# Mutating a minibinder against a sensory transduction regulator

The binder covers a largely helical surface of a sensory transduction regulator from Alphaproteobacteria, where aromatic side chains lie among loops and charged residues. It is a helical minibinder of 90 residues.

Target sequence: MTTLFADQFLTPVANPVDTVEEVAQVNDWTFDRDDDELTAVLPGSFCDYQLRCLWREEGRALQIANLFDLKVPEAKRPAVYEAIGRLNERLWLGHFEMWAEEGLIMFRHAAVVDGAIGQTHVELLIETAHAECERYYPVFQFILWSGKTAQEAIDAALLDVIGEA

Starting binder: MRRFRERYSPRERKRMKKIMKELLMSIVENHENGNDDALRQVDASTLSNFIEFLIEEDELDEDFKSRLKRAVSKFDGEDSSRLQQILENR

Here is the predicted structure of the unmutated complex.
């Protein structure tokens, strides 16, 4: 087996989903936990999101996915993929993607965890995902419900955010 | 429940009003042109939330309410009745 790095002593990692659960409890979220996965409902301006937090110990990664309630018909997939590509150019952290098998859209974000993860760090990861979804989710509604192109949908959803500000 | 004024700033509410009105108008205009693709995709709870928000913000005139009532008749019984009642109670 070839590695990029010399063998190292790694710090044991506490399960960061324990910290996610503490955040969910403090904020009175509706949530459910099964071992390394926590799911929660996060309210939003245009829909409620299904938040999924998953610990992948092998890569020491806490993955955050914020799933949309939109089902993308086959005919709309090219416009949605174009919108995803254009929106991802604007992002500092995380990305939108399509769960192609299910026809769903989500925002994905992750942290590599060494040692323990603090509640503030978890809150920032989740808030970042939620804020990007709040900003851009209507783009997908404009494509799916109004028949706009990707660029038209982006313009419609972001006019007041970008405009005379 | 949700209290829009407590949850969202004036700037956020302005954006929500603009976007929700534009989406609902598109759904209504498409329905009036015989295109119900959006109505087949949108769930009733999402429409209910948009309509309730816009009523609370005084953003639906009587003409728009009437057009919405006709469009939402495409939903099955209970969903259609609930949406109709929301539009008539305001």
């Amino acid at each position: 087996m070839t590695t990029l790095f010399a063998d190292q002593f790694l710090t044991p990692v506490a399960n960061p989903v324990d910290t996610v659960e503490e955040v969910a409890q403090v904020n009175d979220w509706t949530f459910d936990r099964d071992d390394d996965e926590l799911t929660a409902v996060l309210p939003g301006s245009f829909c409620d999101y299904q938040l999924r937090c998953l610990w992948r110990e092998e890569g020491r990664a806490l993955q955050i996915a914020n799933l949309f309630d939109l089902k993308v018909p086959e005919a709309k997939r090219p416009a949605v993929y174009e919108a995803i590509g254009r929106l991802n150019e604007r992002l500092w952290l995380g990305h939108f993607e399509m769960w192609a098998e299910e026809g769903l859209i989500m925002f994905r974000h992750a942290a590599v965890v060494d040692g323990a993860i603090g509640q503030t760090h978890v809150e920032l990861l989740i808030e970042t995902a939620h804020a990007e979804c709040e900003r851009y989710y209507p783009v997908f509604q404009f494509i799916l419900w109004s028949g706009k192109t990707a660029q038209e949908a982006i313009d419609a959803a972001l006019l007041d955010v970008i405009g005379e500000a | 429940m949700r209290r829009f004024r407590e949850r969202y700033s004036p700037r956020e509410r302005k954006r929500m009003k603009k976007i929700m009105k534009e989406l609902l108008m598109s759904i209504v205009e498409n329905h009036e042109n015989g295109n119900d693709d959006a109505l087949r995709q949108v769930d009733a709870s999402t429409l209910s939330n948009f309509i309730e928000f816009l009523i609370e913000e005084d953003e639906l005139d009587e003409d728009f309410k009437s057009r919405l009532k006709r469009a939402v008749s495409k939903f099955d019984g209970e969903d259609s009745s609930r949406l109709q009642q929301i539009l008539e109670n305001r």

All structures and outcomes here are computed, and none has been confirmed by experiment. Each round mutates the reference, meaning the best binder so far, and is compared with it.

## Round 1

Binder M1 has no steady target contact, while K18, in helix 1, rests against target D160. What do M1R and K18R do?

Result: The pair is predicted to improve binding and is carried into the new reference. R18 forms a salt bridge with target D160, touches L159 and hydrogen-bonds to the A156 backbone. Binder R15 also gains contact with D160. Arginine's reach and multiple donors probably help, since R1 makes no steady contact, but the mutations are not tested separately.

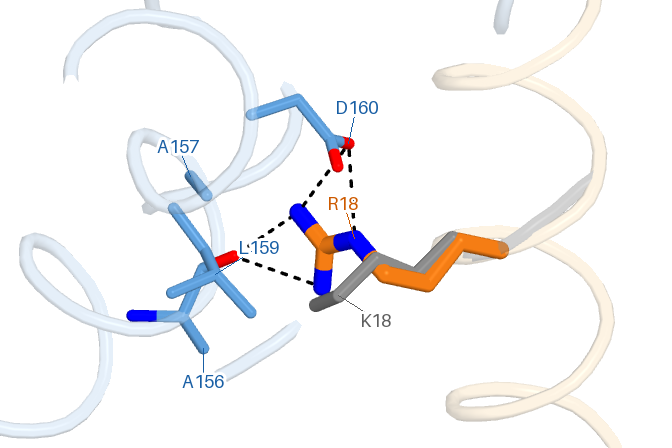
K18R near target A156, L159 and D160, with the old side chain gray, the new one orange and target residues blue. Only one of the repeated predictions is pictured each time, with dashes for its possible hydrogen bonds; the text follows the consensus of the predictions, so the two can differ.

## Round 2

Binder loop residue Y8 hydrogen-bonds to the backbone of target S45, and R18 pairs with target D160. How do Y8Q and R18Y fare?

Result: Predicted binding is reduced. Q8 only grazes S45, and Y18 retains just target L159. Losing the charge pair and backbone hydrogen bonds is the likely cost.

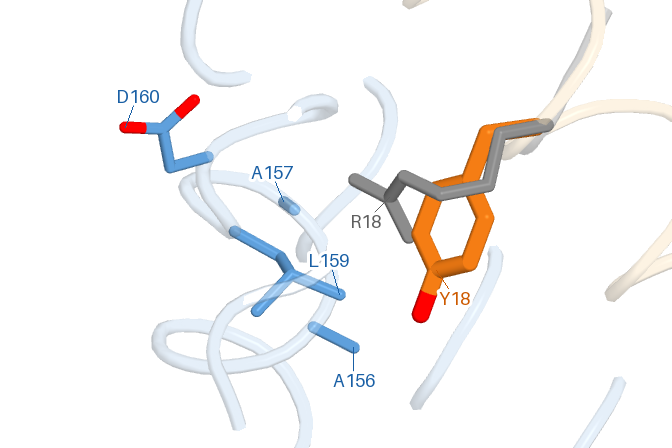
R18Y beside target A156, L159 and D160.

## Round 3

Binder loop residue R7 brushes target P43, while E22 in helix 1 touches target F142 and pairs with K148. What follows from R7I and E22Q?

Result: Predicted binding is essentially unchanged, so the reference stays. I7 has no steady contact, and Q22 keeps F142 without the salt bridge, which appears dispensable.

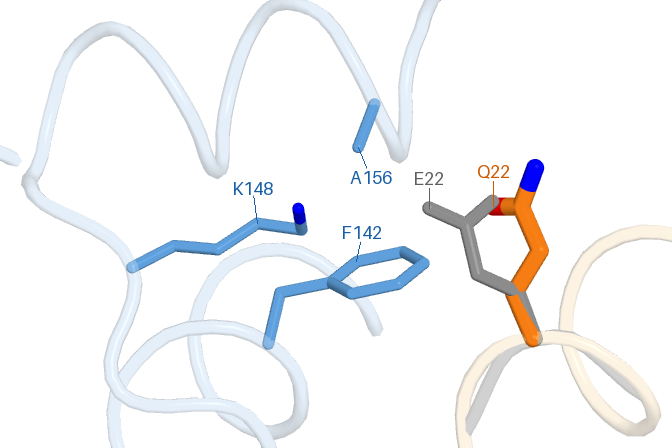
E22Q with target F142, K148 and A156.

## Round 4

In binder helix 1, K14 skims target E164, and R15 hydrogen-bonds to the backbone of target R135 and A157. What happens with K14P and R15L?

Result: The design is far less likely to bind, by the model, and cannot be placed reliably on the target. Proline may disrupt the helix, and leucine's side chain cannot donate hydrogen bonds. Either could be responsible.

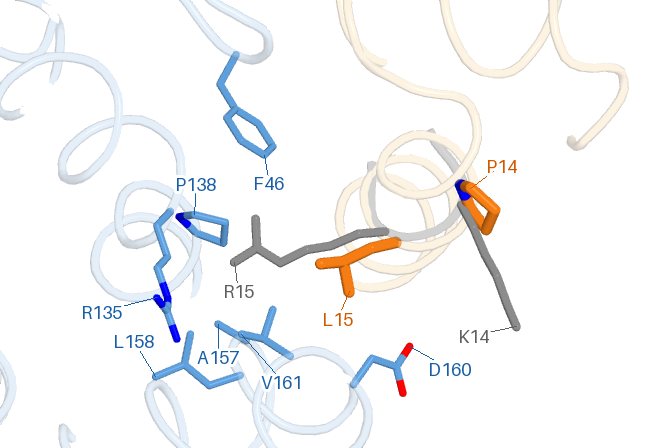
R15L and K14P, with target R135, A157 and D160.

## Round 5

Binder loop residue F4 has no lasting contact, whereas L23 in helix 1 nestles against target Q141, F142 and W145. What is the effect of F4T and L23Y?

Result: Predicted binding falls sharply. Y23 keeps only W145, and binder F50 loses that tryptophan. Tyrosine may be too bulky for the space leucine fills, though F4T could contribute.

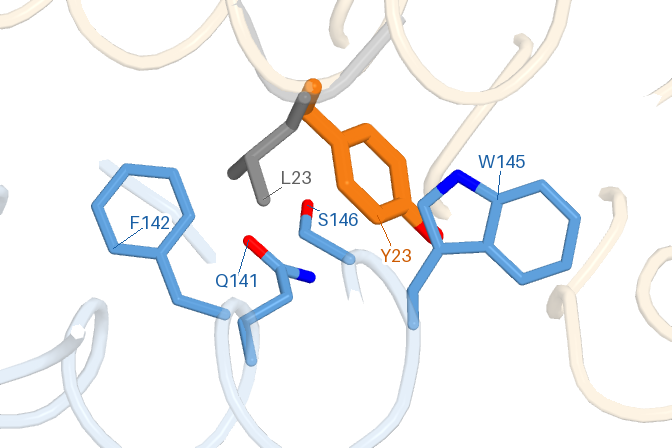
L23Y among target Q141, F142 and W145.

## Round 6

Binder M16 in helix 1 lies against target S45 and F46, Q41 in helix 2 meets target P73, and L83 in helix 5 has no steady contact. What do M16V, Q41N and L83I change?

Result: The design is about as likely to bind, by the model, and is not kept. V16 holds both partners, and N41 makes backbone hydrogen bonds with target L144 and W145. Losses elsewhere, including binder E22's salt bridge, may offset these gains.

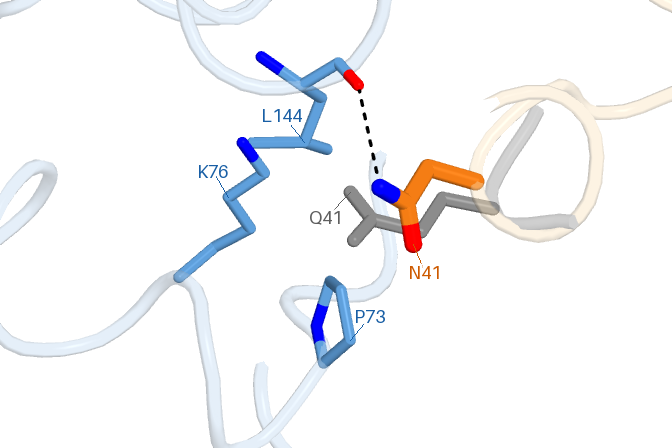
Q41N near target P73, K76 and L144, with the old binder laid onto the new pose.

## Round 7

In binder helix 1, E22 pairs with target K148 and S26 hydrogen-bonds to target S146. Binder L47, in helix 3, lacks a steady contact. How do E22A, S26D and L47F perform?

Result: Predicted binding holds level, and the reference stands. A22 still touches target F142, D26 keeps the S146 bond, and F47 finds no partner. Position 22 again seems able to do without its charge.

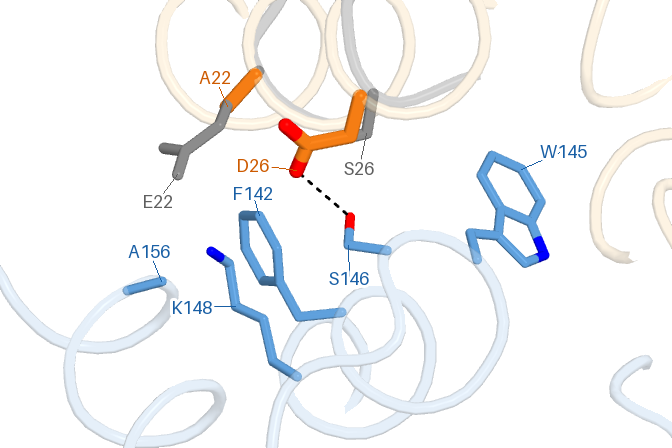
S26D and E22A beside target F142, S146 and K148.

## Round 8

Binder loop residue V42 leans on target W145, while binder K21 (helix 1) and Q84 (helix 5) have no stable contacts. What comes of K21R, V42I and Q84K?

Result: There is no clear change in predicted binding, and the reference remains. I42 still meets W145, as suits a similar branched side chain. A new salt bridge from binder K14 to target E164 accompanies losses elsewhere and brings no evident net benefit.

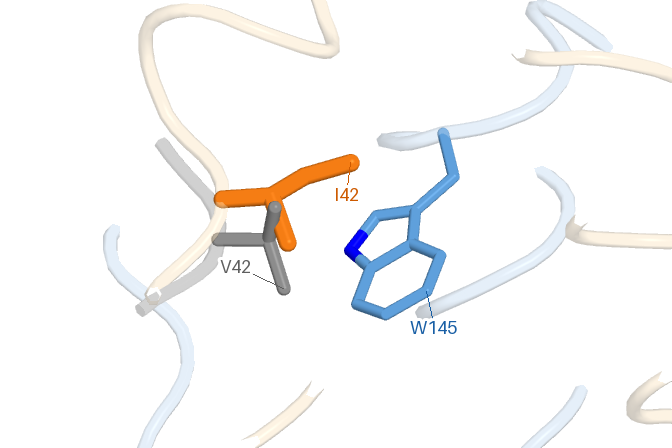
V42I against target W145.

## Round 9

Binder I19, in helix 1, sits among target F46, P138 and F142, and binder E22 also touches F142. What do I19G and E22M do?

Result: They are predicted to impair binding severely, leaving no dependable pose. Glycine removes a hydrophobic side chain and tends to destabilize helices. Given the earlier tolerance at position 22, I19G is the likelier cause, although it is not isolated.

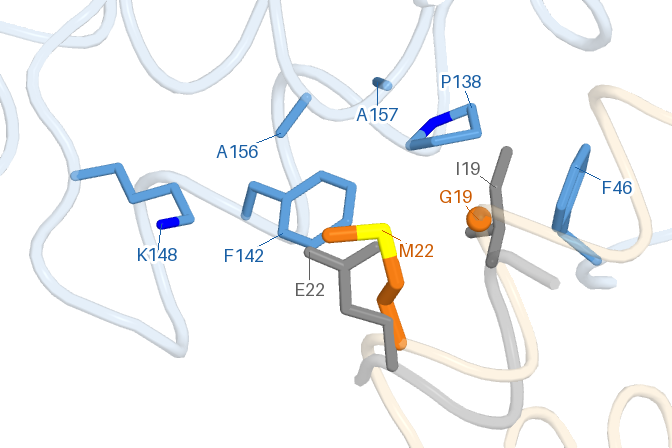
E22M and I19G, with target F46, P138, F142 and K148.

## Round 10

Binder L23 contacts target Q141, F142 and W145, and binder Q41 touches target P73. What if L23Y comes with Q41F?

Result: Predicted binding is reduced. Y23 keeps leucine's partners and hydrogen-bonds to target Q141 and the P138 backbone, while F41 retains P73 and adds a backbone bond to W145. Binder A38 loses W145, but the contacts do not readily explain the decline.

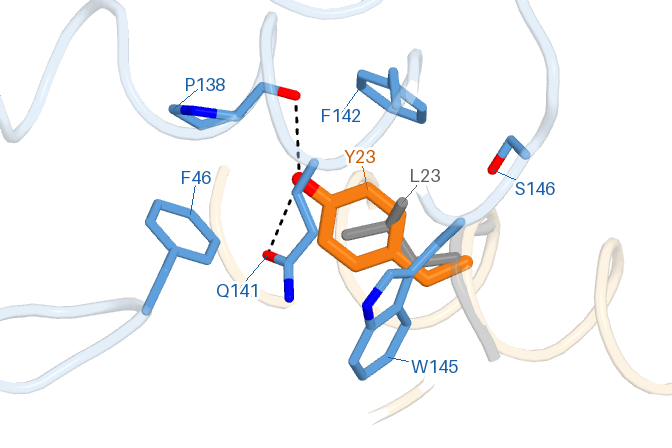
L23Y amid target P138, Q141, F142 and W145.

## Round 11

Binder E22 pairs with target K148, and binder S26 bonds to target S146. How does the design respond to E22N and S26G?

Result: Predicted binding is about the same, and neither mutation is kept. N22 still meets target F142, while G26 hardly reaches S146. These polar links seem optional, though new contacts from binder Q41 to target L144 and W145 may compensate.

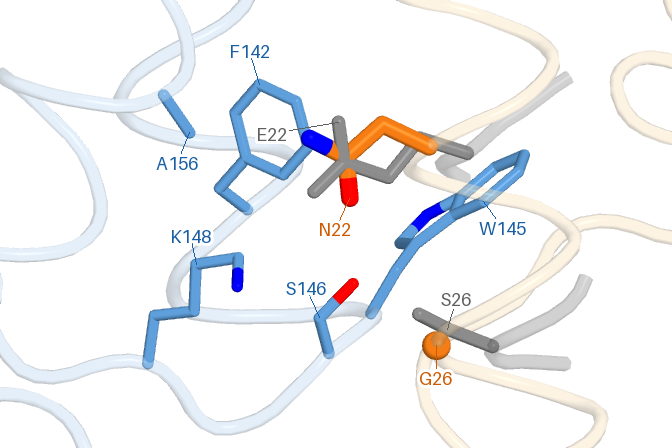
E22N and S26G near target F142, S146 and K148.

## Round 12

Binder R15 bonds to the backbone of target R135 and A157, and binder M16 covers target S45 and F46. What is the outcome of R15W and M16F?

Result: By the model, binding becomes much less likely. W15 touches target F46, R135, P138 and L159 and bonds to the A157 and L158 backbone, while F16 keeps methionine's partners. Binder Y8, R18 and E22 each lose an interaction, suggesting that the larger rings disturb the surrounding fit.

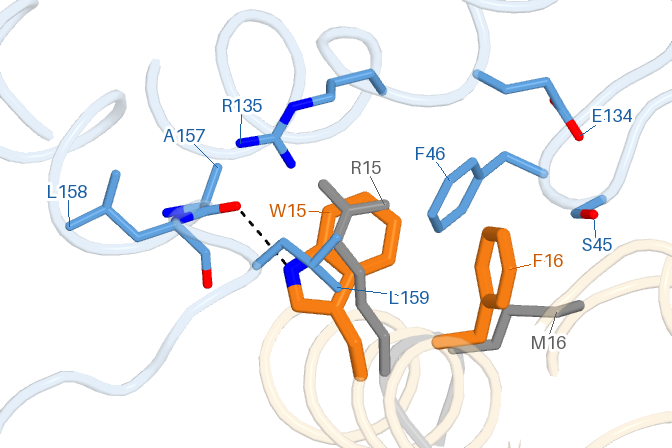
R15W and M16F with target S45, F46, R135 and A157.

## Round 13

Along binder helix 1, R18 pairs with target D160, L23 meets target Q141, F142 and W145, and N30 grazes W145. What do R18S, L23F and N30H bring?

Result: Predicted binding drops steeply, and no trustworthy pose emerges. Serine cannot replace the salt bridge, and phenylalanine may crowd position 23, but their shares are unknown.

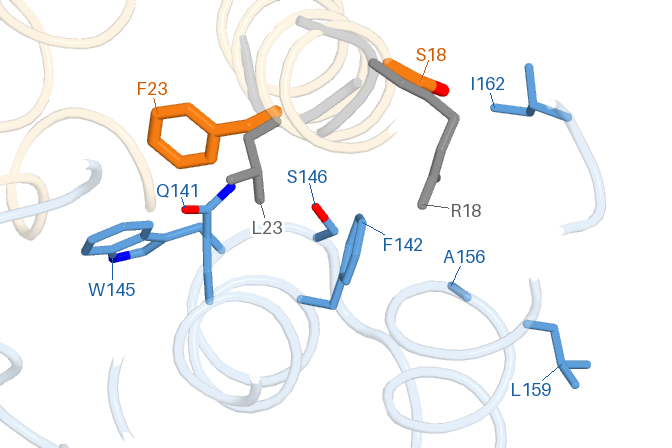
L23F and R18S, with target Q141, F142, W145 and L159.

## Round 14

Binder I19 and M20, both in helix 1, press against target F46, while I19 and binder E22 touch target F142. How do I19V, M20A and E22V fare?

Result: The set is predicted to impair binding greatly, and the binder's placement is uncertain. Shortening neighbouring hydrophobic side chains plausibly leaves F46 poorly covered, and valine is also a weak helix former.

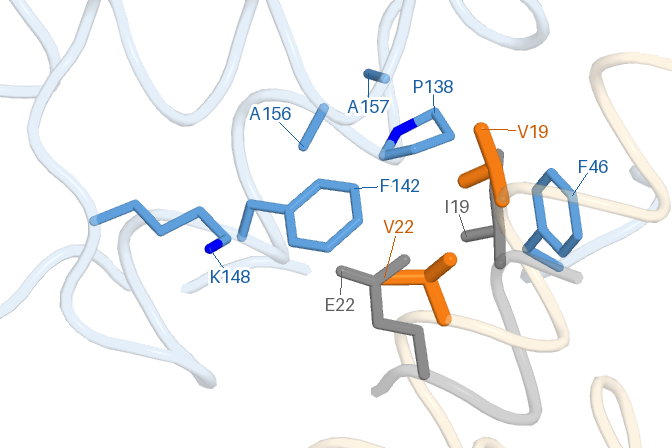
I19V and E22V, with target F46, P138 and F142.

## Round 15

Binder R18 engages target A156, L159 and D160, and binder L23 meets target Q141, F142 and W145. What happens with R18K and L23V?

Result: Predicted binding is greatly reduced. K18 keeps the D160 salt bridge but loses A156 and L159, and V23 loses Q141. Preserving charge and hydrophobicity appears insufficient when reach and shape change.

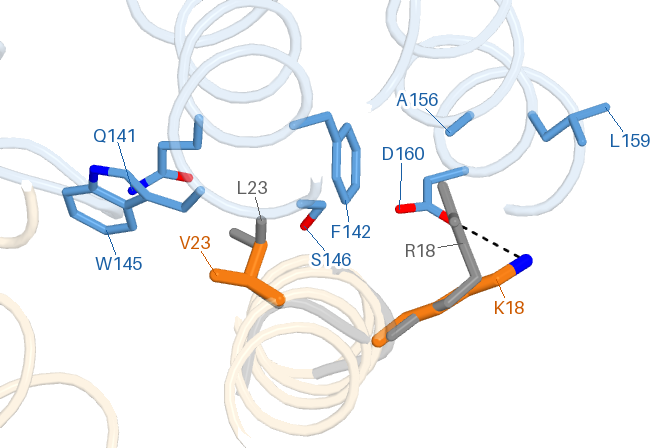
L23V and R18K beside target Q141, F142, L159 and D160.

## Round 16

Binder F4 has no steady partner, S26 bonds to target S146, and V42 rests on target W145. What follows from F4Y, S26D and V42Y?

Result: The design is less likely to bind, by the model. Y4 remains unengaged, D26 keeps S146, and Y42 adds a bond to the W145 backbone, while binder A38 loses W145. Since designs with S26D or V42I hold level earlier, bulk at position 42 is a plausible cause.

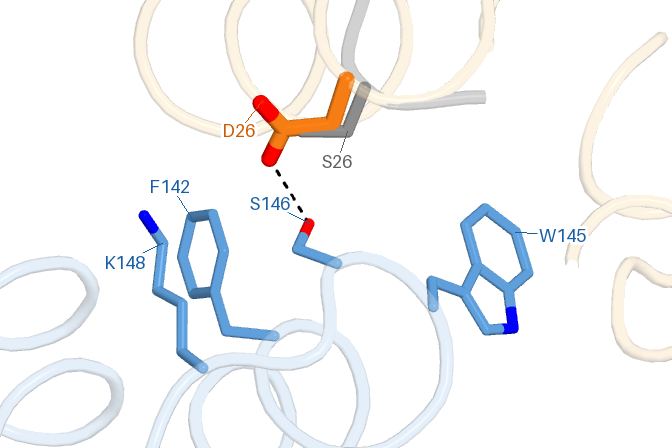
S26D near target W145, S146 and K148.

## Round 17

Binder K21 lacks a steady contact, S26 bonds to target S146, and A38 in helix 2 touches target W145. What do K21R, S26D and A38L do?

Result: Predicted binding is improved, and this design becomes the reference. R21 stays unengaged, D26 adds a salt bridge to target K148, and L38 lies against target G147. Binder N30 bonds to the S146 backbone and Q41 gains target L144 and W145, although binder L23 loses W145. K21R and S26D bring no gain in earlier combinations, so A38L may help reseat this region, but no variant isolates it.

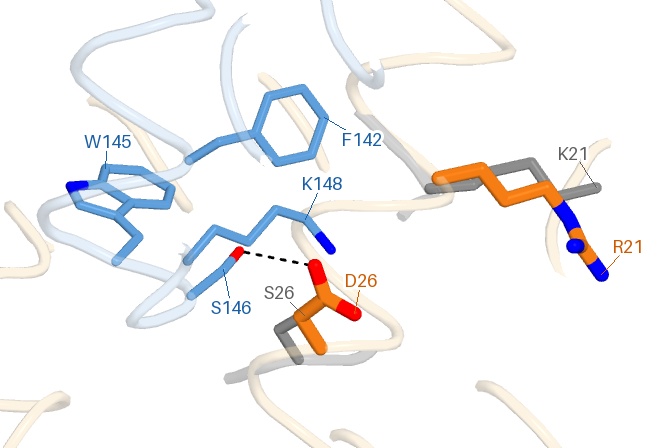
S26D and K21R with target F142, S146 and K148.

## Round 18

Binder I19 contacts target F46, P138 and F142, and binder L23 now meets target Q141 and F142. What is the effect of I19F and L23G?

Result: The pair is predicted to impair binding heavily. F19 keeps isoleucine's partners and adds target D160 and Q141, but G23 makes only glancing contact. Binder R15, M16 and R18 each lose an interaction, so added bulk at 19 apparently cannot replace the side chain at 23.

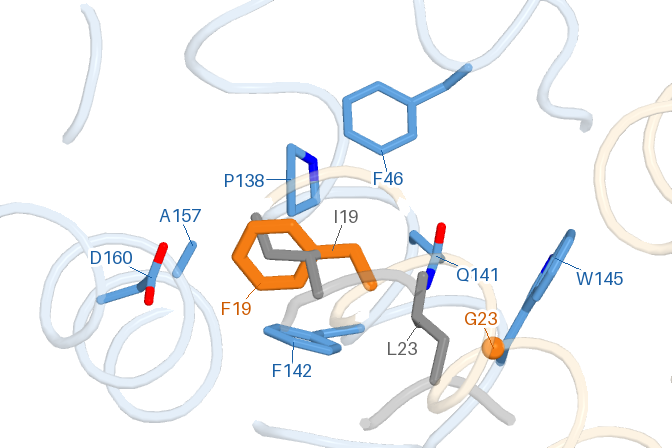
I19F and L23G among target F46, P138, Q141 and F142.

## What this target wants from a binder

The best design comes from round 17. It carries M1R, K18R, K21R, S26D and A38L, and is predicted to bind better than the start, with a confidently modelled interface.

Final binder: RRRFRERYSPRERKRMKRIMRELLMDIVENHENGNDDLLRQVDASTLSNFIEFLIEEDELDEDFKSRLKRAVSKFDGEDSSRLQQILENR

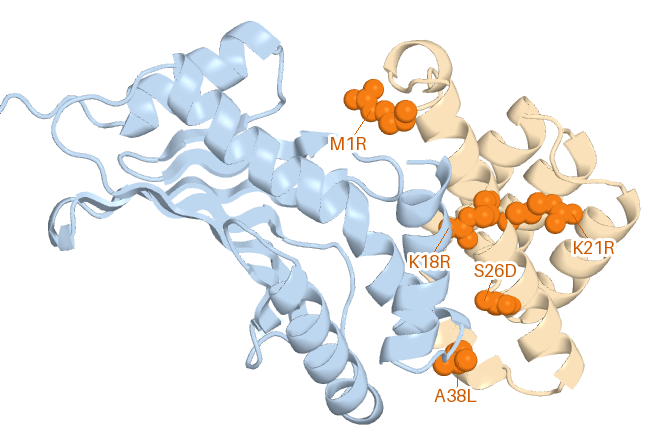
The whole final complex, with the target pale blue, the binder pale orange and side chains that differ from the start as orange spheres.

The predictions favor a binder helix that lays M16, I19, M20 and L23 across target F46, P138, Q141 and F142. Isoleucine at 19 and leucine at 23 look well sized, since every design that alters either fares worse, though always alongside other mutations. Arginine is favored at binder positions 15 and 18, where it donates hydrogen bonds to the target backbone and meets D160.

Around target W145 to K148, the predictions favor binder D26 and L38 in combination, with valine or isoleucine at 42. Binder position 22 accepts glutamine, alanine or asparagine in place of glutamate.

The modelled results argue against proline in helix 1, shrinking the hydrophobic core of the interface, and combinations that put aromatic rings at binder positions 15, 18, 19, 23 or 42. Extra contacts at one residue do not improve predicted binding by themselves, so each mutation is best judged together with what its neighbours gain or lose.